# A nanobody against a DUF2071 protein

The target is a DUF2071 domain-containing protein from Natrialbaceae, possibly just one domain of it: MVWRDGAFLHWPVDPDRLRPHVPDRFDLETFEDRAWLSIVPFVLARAGVRDTPSAMRVTRPELNLRTYVRYRDVSGLYFFSIDIDGPWLAFLARRGLDVPCFDARQHVDGIDGQVAFSSERDDASGAPARFDAEYRPIAPPTRAQPDSLTHWLAERRRVLVPRGDRTLVAEIAHEPWSLAPAEVTIRENDLFDAADVPTPAGDPLAHYCERLEIAGSIPRFL

The starting nanobody (VHH) is: QVQLQESGGGLVAAGGSLRLSCAASGNIDTVMIYGWYRQAPGKERELVASIFYNGFTLYADSVKGRFTISRDNAKNTVYLAMASLKPEDTAVYYCAAAEIFWYGAAIDLLLEFDYWGQGTQVTVSS

The two are predicted to dock like this:
């Protein structure tokens, strides 16, 4: 799979305000005494898939709201919501797999070196949510330094999902992110309110990545 | 490696009942979805029923209310109980299993059933 045309939008938040919204089993991770909320709009493209009926969709936008947690000694991502353009896939993910996945009408355009990403949730099982932003790189991409905030936010290799009294982990394999500083204009963003999490103040720390190949994994229980 | 073996097919009169079984073996801990498919001669293979790891079930409209998918975790066996059978239900029935892949939190879960049984014939006579 190819992750492309995406942005990482990060806001610091008071960990005491975010803690009640994260499952008790997880430790909320912090960087220099701040917790972080991230919104990640991107496009997921299938590579090498041919001639299967279920693979009719080659390219799909995705919009994530996430925070950073630890379960026992395993660090990972916890998703508050995942919006995709696919009513059946969203329904099955939510009902059968307990993933907070919602159907949304999503449009992604690339014009004059700028990405325009819009998402309007159209799923009665979740609170309404709109996200409308434009973003572009403003400098060449670089690899984040190992002890930096950017590295701590971006170089995450696991997703953690609660499943009743058990926890599911999925590993994500990729080369290190090559991230460019980004300029972002957010015209609408209801994602924090829709997930009932604290709305952060101020402008996000923003990065852009044009393309990265990602290998998924088969999830397992911890 | 997941192996699936169907049983329970056969000839049955219209209005009758059958129960198909699918025994799963191998590295099955990673299987999140089991499904029953069927294929009539000259037709595309179609999903009949599926069961998710958490017990959620789905049915094709053509079989809803007549067929029931279930799972016995102790025996690693998935069942398809078929009632009120019609001649239109005549087909080869296949058990299938899917593992779930995560791609940067993206979910592409139901596009790839990777494991299939050999199939069992069900024939419903008039």
């Amino acid at each position: 799979m190819v992750w492309r045309d995406g942005a990482f939008l990060h806001w610091p938040v008071d960990p005491d305000r975010l803690r009640p919204h994260v499952p008790d089993r997880f430790d909320l991770e912090t960087f220099e005494d701040r917790a972080w909320l991230s919104i990640v709009p991107f496009v997921l493209a299938r590579a090498g898939v041919r001639d299967t009926p279920s693979a009719m969709r080659v390219t799909r936008p995705e919009l994530n709201l996430r925070t950073y947690v630890r379960y026992r000694d395993v660090s990972g991502l916890y998703f508050f919501s995942i919006d995709i353009d696919g009513p059946w896939l969203a329904f099955l993910a939510r009902r059968g797999l307990d993933v907070p996945c919602f159907d949304a009408r999503q449009h992604v355009d690339g014009i004059d070196g700028q990405v325009a990403f819009s998402s309007e949730r159209d799923d009665a099982s979740g609170a309404p949510a709109r996200f409308d932003a434009e973003y572009r790189p403003i400098a060449p991409p670089t690899r984040a330094q190992p002890d930096s905030l950017t590295h701590w936010l971006a170089e995450r290799r696991r997703v953690l999902v609660p499943r009743g009294d058990r926890t599911l982990v999925a590993e994500i394999a990729h080369e290190p992110w090559s991230l460019a500083p980004a300029e972002v204009t957010i015209r609408e963003n209801d994602l924090f309110d829709a997930a009932d999490v604290p709305t952060p103040a101020g402008d996000p720390l923003a990065h852009y990545c044009e393309r990265l190949e990602i290998a998924g994994s088969i999830p397992r229980f911890l | 490696q997941v192996q699936l073996q169907e049983s329970g097919g056969g000839l049955v009169a219209a209005g009758g009942s059958l129960r198909l079984s699918c025994a799963a073996s191998g590295n099955i801990d990673t299987v999140m979805i089991y499904g029953w498919y069927r294929q009539a001669p000259g037709k595309e293979r179609e999903l009949v029923a599926s069961i998710f790891y958490n017990g959620f079930t789905l049915y094709a409209d053509s079989v809803k209310g007549r067929f029931t998918i279930s799972r016995d975790n102790a025996k690693n066996t998935v069942y398809l109980a078929m009632a009120s059978l019609k001649p239109e239900d005549t087909a080869v029935y296949y058990c299938a299993a899917a593992e779930i892949f995560w791609y940067g939190a993206a979910i592409d879960l139901l596009l790839e059933f990777d494991y299939w049984g050999q199939g069992t014939q069900v024939t419903v006579s008039s």

Numbering is sequential along each chain, not by an antibody scheme. The binder's CDR3 lies across a largely nonpolar surface that includes target L44, V99, V161 and the loop around S217. Its CDR2 sits by the helix carrying target F91 and L92, near the charged D98 and R163.

All structures and binding effects here are computed rather than measured, so they may be mistaken. Each step makes two replacements in the baseline, the best design so far, which leaves their separate effects uncertain.

## The middle of CDR3

Step 1 tries Y103→R and A105→K. Y103 rests on target M1 and G216, while A105 grazes target E62, N64, F79, I82 and I172. Predicted binding is much weaker, and no reliable pose emerges. One plausible cause is the cost of burying a long, charged lysine in mostly nonpolar surroundings.

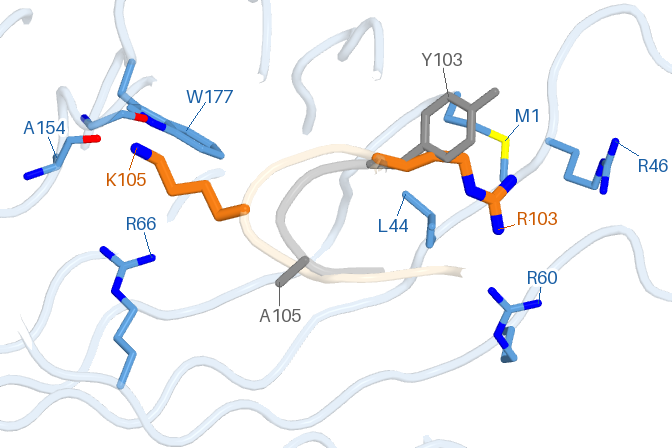
Y103→R and A105→K, overlaid on the earlier pose near target M1, R60 and W177, with old side chains gray, new ones orange and target residues blue. Each close-up shows one of several predicted models, with close polar atoms joined by dashes; the description keeps to bonds found in a majority of the models.

## CDR2 and the charged patch

Step 2 pairs Y53→H with E99→M. Y53 lies against target L97 and R163 and hydrogen-bonds to D98 and R163; E99 touches target I218. This variant is expected to be a weaker binder. M99 keeps the I218 contact, but H53 meets only target F221, so losing the polar links to the charged patch is the likely problem.

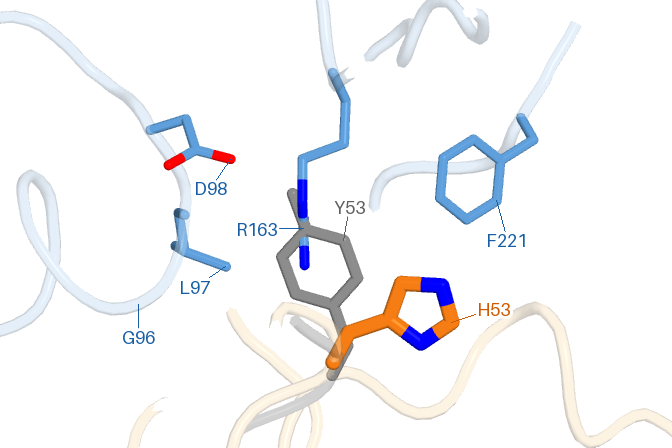
Y53→H beside target D98, R163 and F221.

Step 3 makes N54→F and Y103→F. N54 hydrogen-bonds to target D98 and the backbone of R95 and G96, and Y103 still rests on M1 and G216. Predicted binding is far weaker, with no dependable pose. Phenylalanine cannot supply asparagine's side-chain hydrogen bonds, which seems a bigger loss than the hydroxyl at 103.

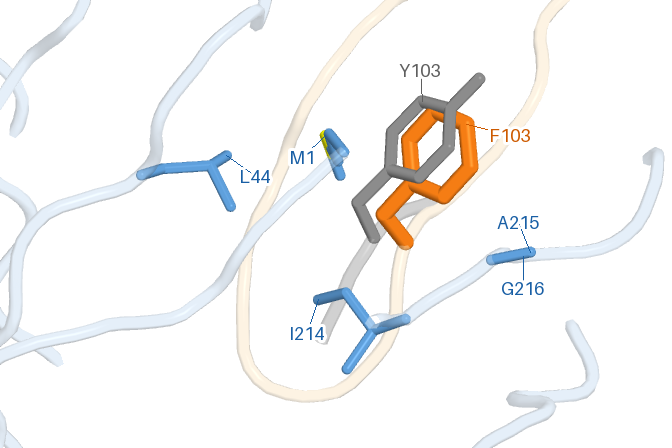
Y103→F near target M1, I214 and G216.

Step 4 combines Y53→I, at the tyrosine bonded to target D98 and R163, with L58→M, at a leucine touching target W88. The result is expected to be a weaker binder. Its placement is uncertain, but isoleucine has no polar group to offer either charged residue, which may explain the drop.

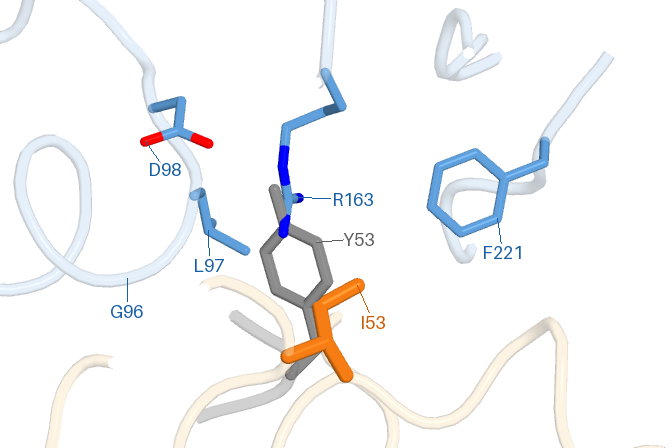
Y53→I near target L97, D98 and R163.

Step 5 tests Y53→D and F101→Y. Y53 has the same bonds to D98 and R163, and F101 lies on target S217 and I218. Predicted binding is stronger, and both replacements enter the baseline.

D53 forms a salt bridge with R163, and the binder's N54 shifts from G96 toward that arginine. Y101 stays on I218. Taken with the histidine and isoleucine results, this suggests that position 53 needs a good partner for R163 more than it needs bulk.

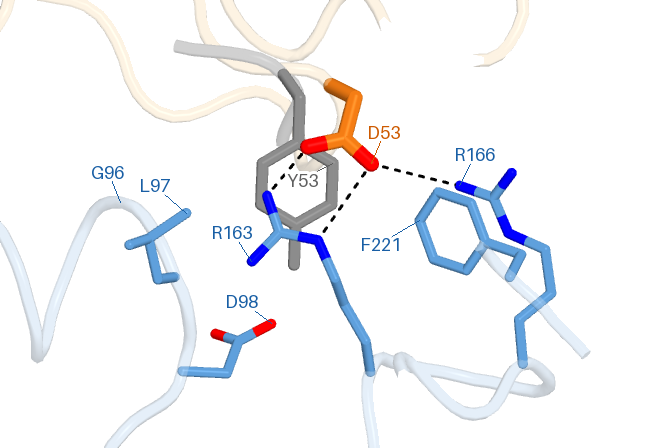
Y53→D beside target D98, R163 and R166.

## The flanks of CDR2 and CDR3

Step 6 introduces D108→G and D114→E. D108, which began in a salt bridge with target R46, now touches M1; D114 has no lasting target contact. Predicted binding is weaker. G108 only brushes target L44, R60 and E62, and E114 stays clear. Glycine probably sacrifices some packing and a negative charge near R60, and may loosen the loop.

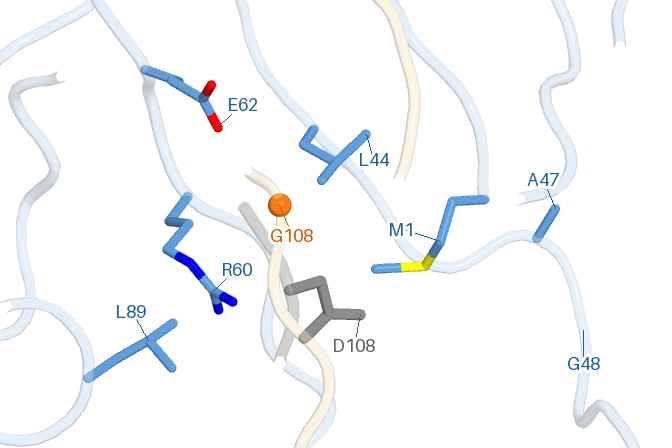
D108→G near target M1, L44 and R60.

In step 7 the replacements are F52→G and G104→R. F52 sits against target G96, and G104 lightly touches target V159 and I172. A much weaker binder is expected, and no convincing pose is found. Either change could be responsible, since one removes an aromatic ring and the other puts a large charged group where space may be scarce.

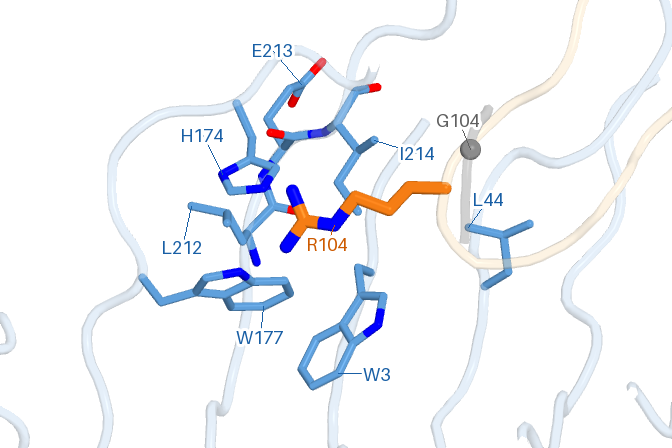
G104→R overlaid on the earlier pose, near target W3, H174 and W177.

Step 8 takes F52→M with L111→R. F52 contacts G96 as before, while L111 just reaches target L92. Again predicted binding is far weaker and the pose is unresolved. A flexible methionine may fit the target's glycine less well than a flat ring does, though the added arginine could equally be at fault.

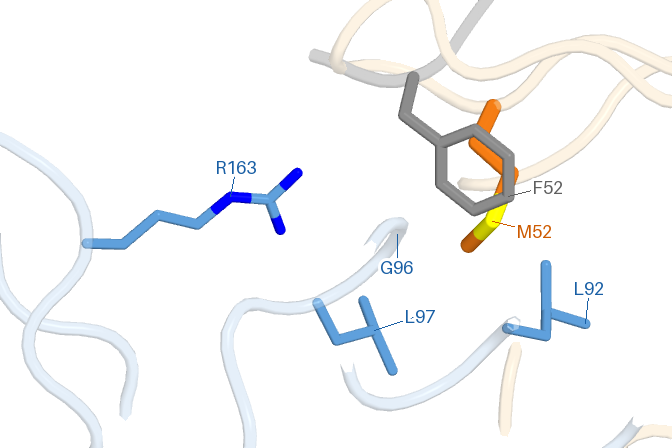
F52→M near target L92, G96 and L97.

Step 9 brings N54→T and E112→H. N54 hydrogen-bonds to target D98 and the R95 backbone and leans on R163, whereas E112 makes no stable contact. The pair makes predicted binding weaker.

T54 keeps the R95 bond and touches G96 but loses D98 and R163, while H112 stays off the target. The binder's I107 also loses a backbone bond to target E62. Asparagine's amide appears better suited to linking the helix end with D98.

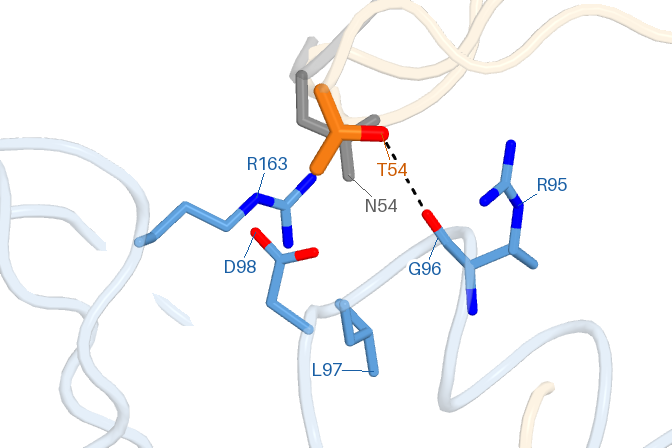
N54→T beside target R95, G96 and D98.

## The nonpolar surface and its rim

Step 10 applies F52→W and A105→I. In the baseline, F52 contacts target G96 and A105 contacts target F79. This design is expected to be a stronger binder and becomes the baseline.

W52 spans L92 and G96. I105 reaches target I172, W177 and I214, and its backbone hydrogen-bonds to N64. The binder's I107 also gains contact with target I84 and C101. Both larger side chains probably fill nonpolar space that was underused, consistent with the poor showing of glycine and methionine at 52 and lysine at 105.

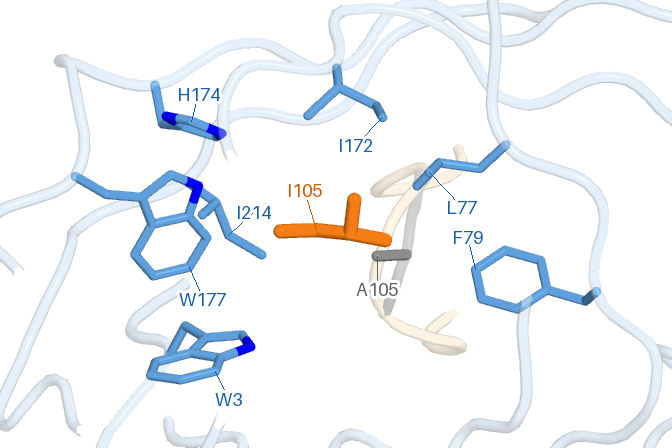
A105→I among target F79, I172, W177 and I214.

Step 11 couples Y103→S with D108→E. Y103 now covers target M1, I214, A215 and G216, and D108 touches M1. Stronger binding is predicted, so both are carried forward.

The longer E108 contacts M1 and L44 and forms a salt bridge with target R60, while S103 only skims the surface. The bridge may help, but a small residue at 103 could also let the loop settle more comfortably.

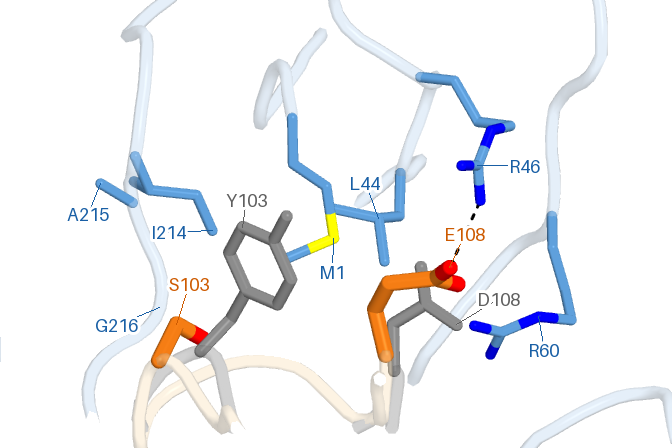
Y103→S and D108→E near target M1, L44, R60 and G216.

Step 12 tries I100→F and Y101→R. I100 has only glancing contact with target L97 and S217 through P219, and Y101 lies on S217 and I218. Predicted binding comes out weaker.

F100 presses on L97 and P219, and R101 runs along G216 to I218, but the binder's E108 loses its bridge to R60. The added contacts may come at the price of nudging CDR3 out of position.

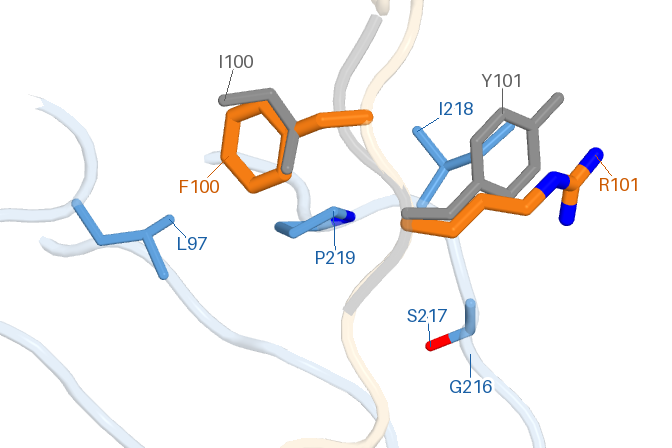
I100→F and Y101→R near target L97, S217, I218 and P219.

Step 13 shortens two side chains with I107→V and E108→D. I107 makes backbone hydrogen bonds to target R60 and E62 and nestles among I82, I84, L89, A93 and C101. E108 touches M1 and L44 and pairs with R60. Predicted binding is essentially unchanged, and the baseline stays.

V107 keeps the backbone bonds but loses A93 and C101, and D108 retains only M1. The R60 bridge therefore looks dispensable, which cautions against crediting it for step 11 or blaming its loss for step 12.

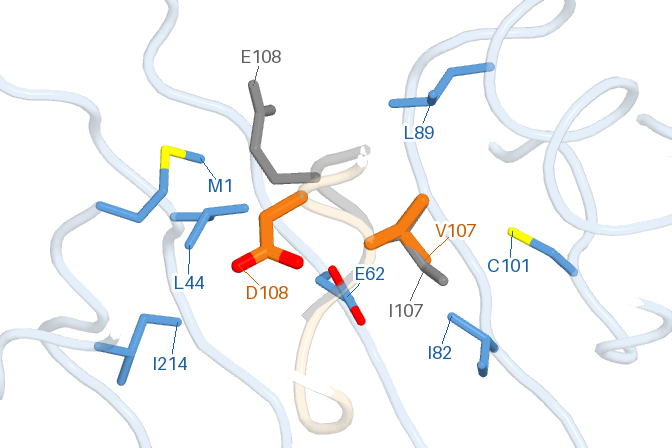
I107→V and E108→D near target M1, E62, I82 and L89.

Step 14 makes L58→M and S103→I. L58 is now at the fringe of target F91 and L92, and S103 skims M1, I214 and their neighbors. The variant is expected to be a weaker binder.

M58 reaches target W88 and I103 contacts M1 and I214, while the binder's Y101 slides from I218 toward G216. Bulk at 103 may displace the loop, although the contacts alone do not settle the cause.

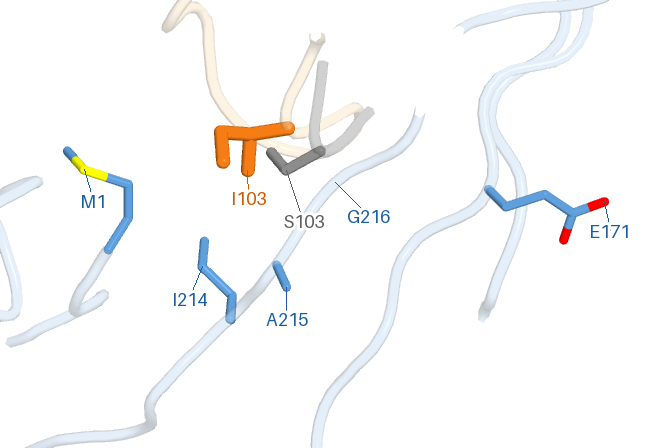
S103→I near target M1, I214 and G216.

## What the target favors

The best design comes from step 11 and carries F52→W, Y53→D, F101→Y, Y103→S, A105→I and D108→E. It has a confidently modelled interface and is expected to be a much stronger binder than the start.

Its sequence is: QVQLQESGGGLVAAGGSLRLSCAASGNIDTVMIYGWYRQAPGKERELVASIWDNGFTLYADSVKGRFTISRDNAKNTVYLAMASLKPEDTAVYYCAAAEIYWSGIAIELLLEFDYWGQGTQVTVSS

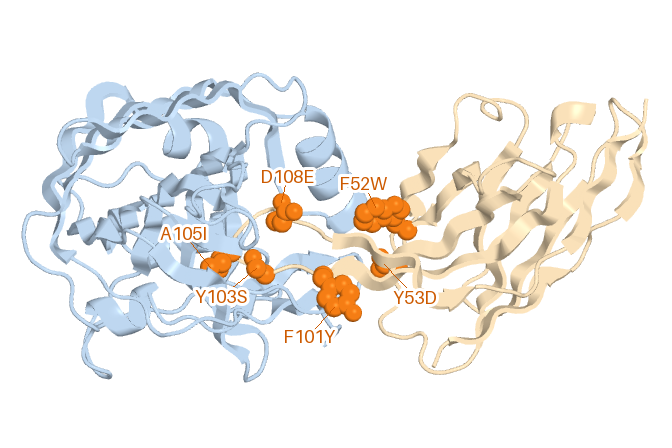
The final complex, with the target pale blue, the binder pale orange and side chains that differ from the start as orange spheres.

In CDR2, the predictions favor a large aromatic at 52 against target L92 and G96, aspartate at 53 facing R163, and asparagine at 54 linking D98 with the R95 backbone.

In CDR3, they favor an aromatic at 101 on target I218, a small residue at 103, and isoleucine at 105 against I172, W177 and I214. A branched nonpolar residue suits 107, and an acidic one suits 108. The binder's W102, A106 and L109 also carry the nonpolar interface, and W102 pairs backbones with target S217, but none of them is varied here.

The predictions argue against stripping the polar groups from 53 and 54 or putting glycine at 52 or 108. Every variant that adds arginine or lysine to CDR3 also has weaker predicted binding, though each carries a second replacement that could share the blame.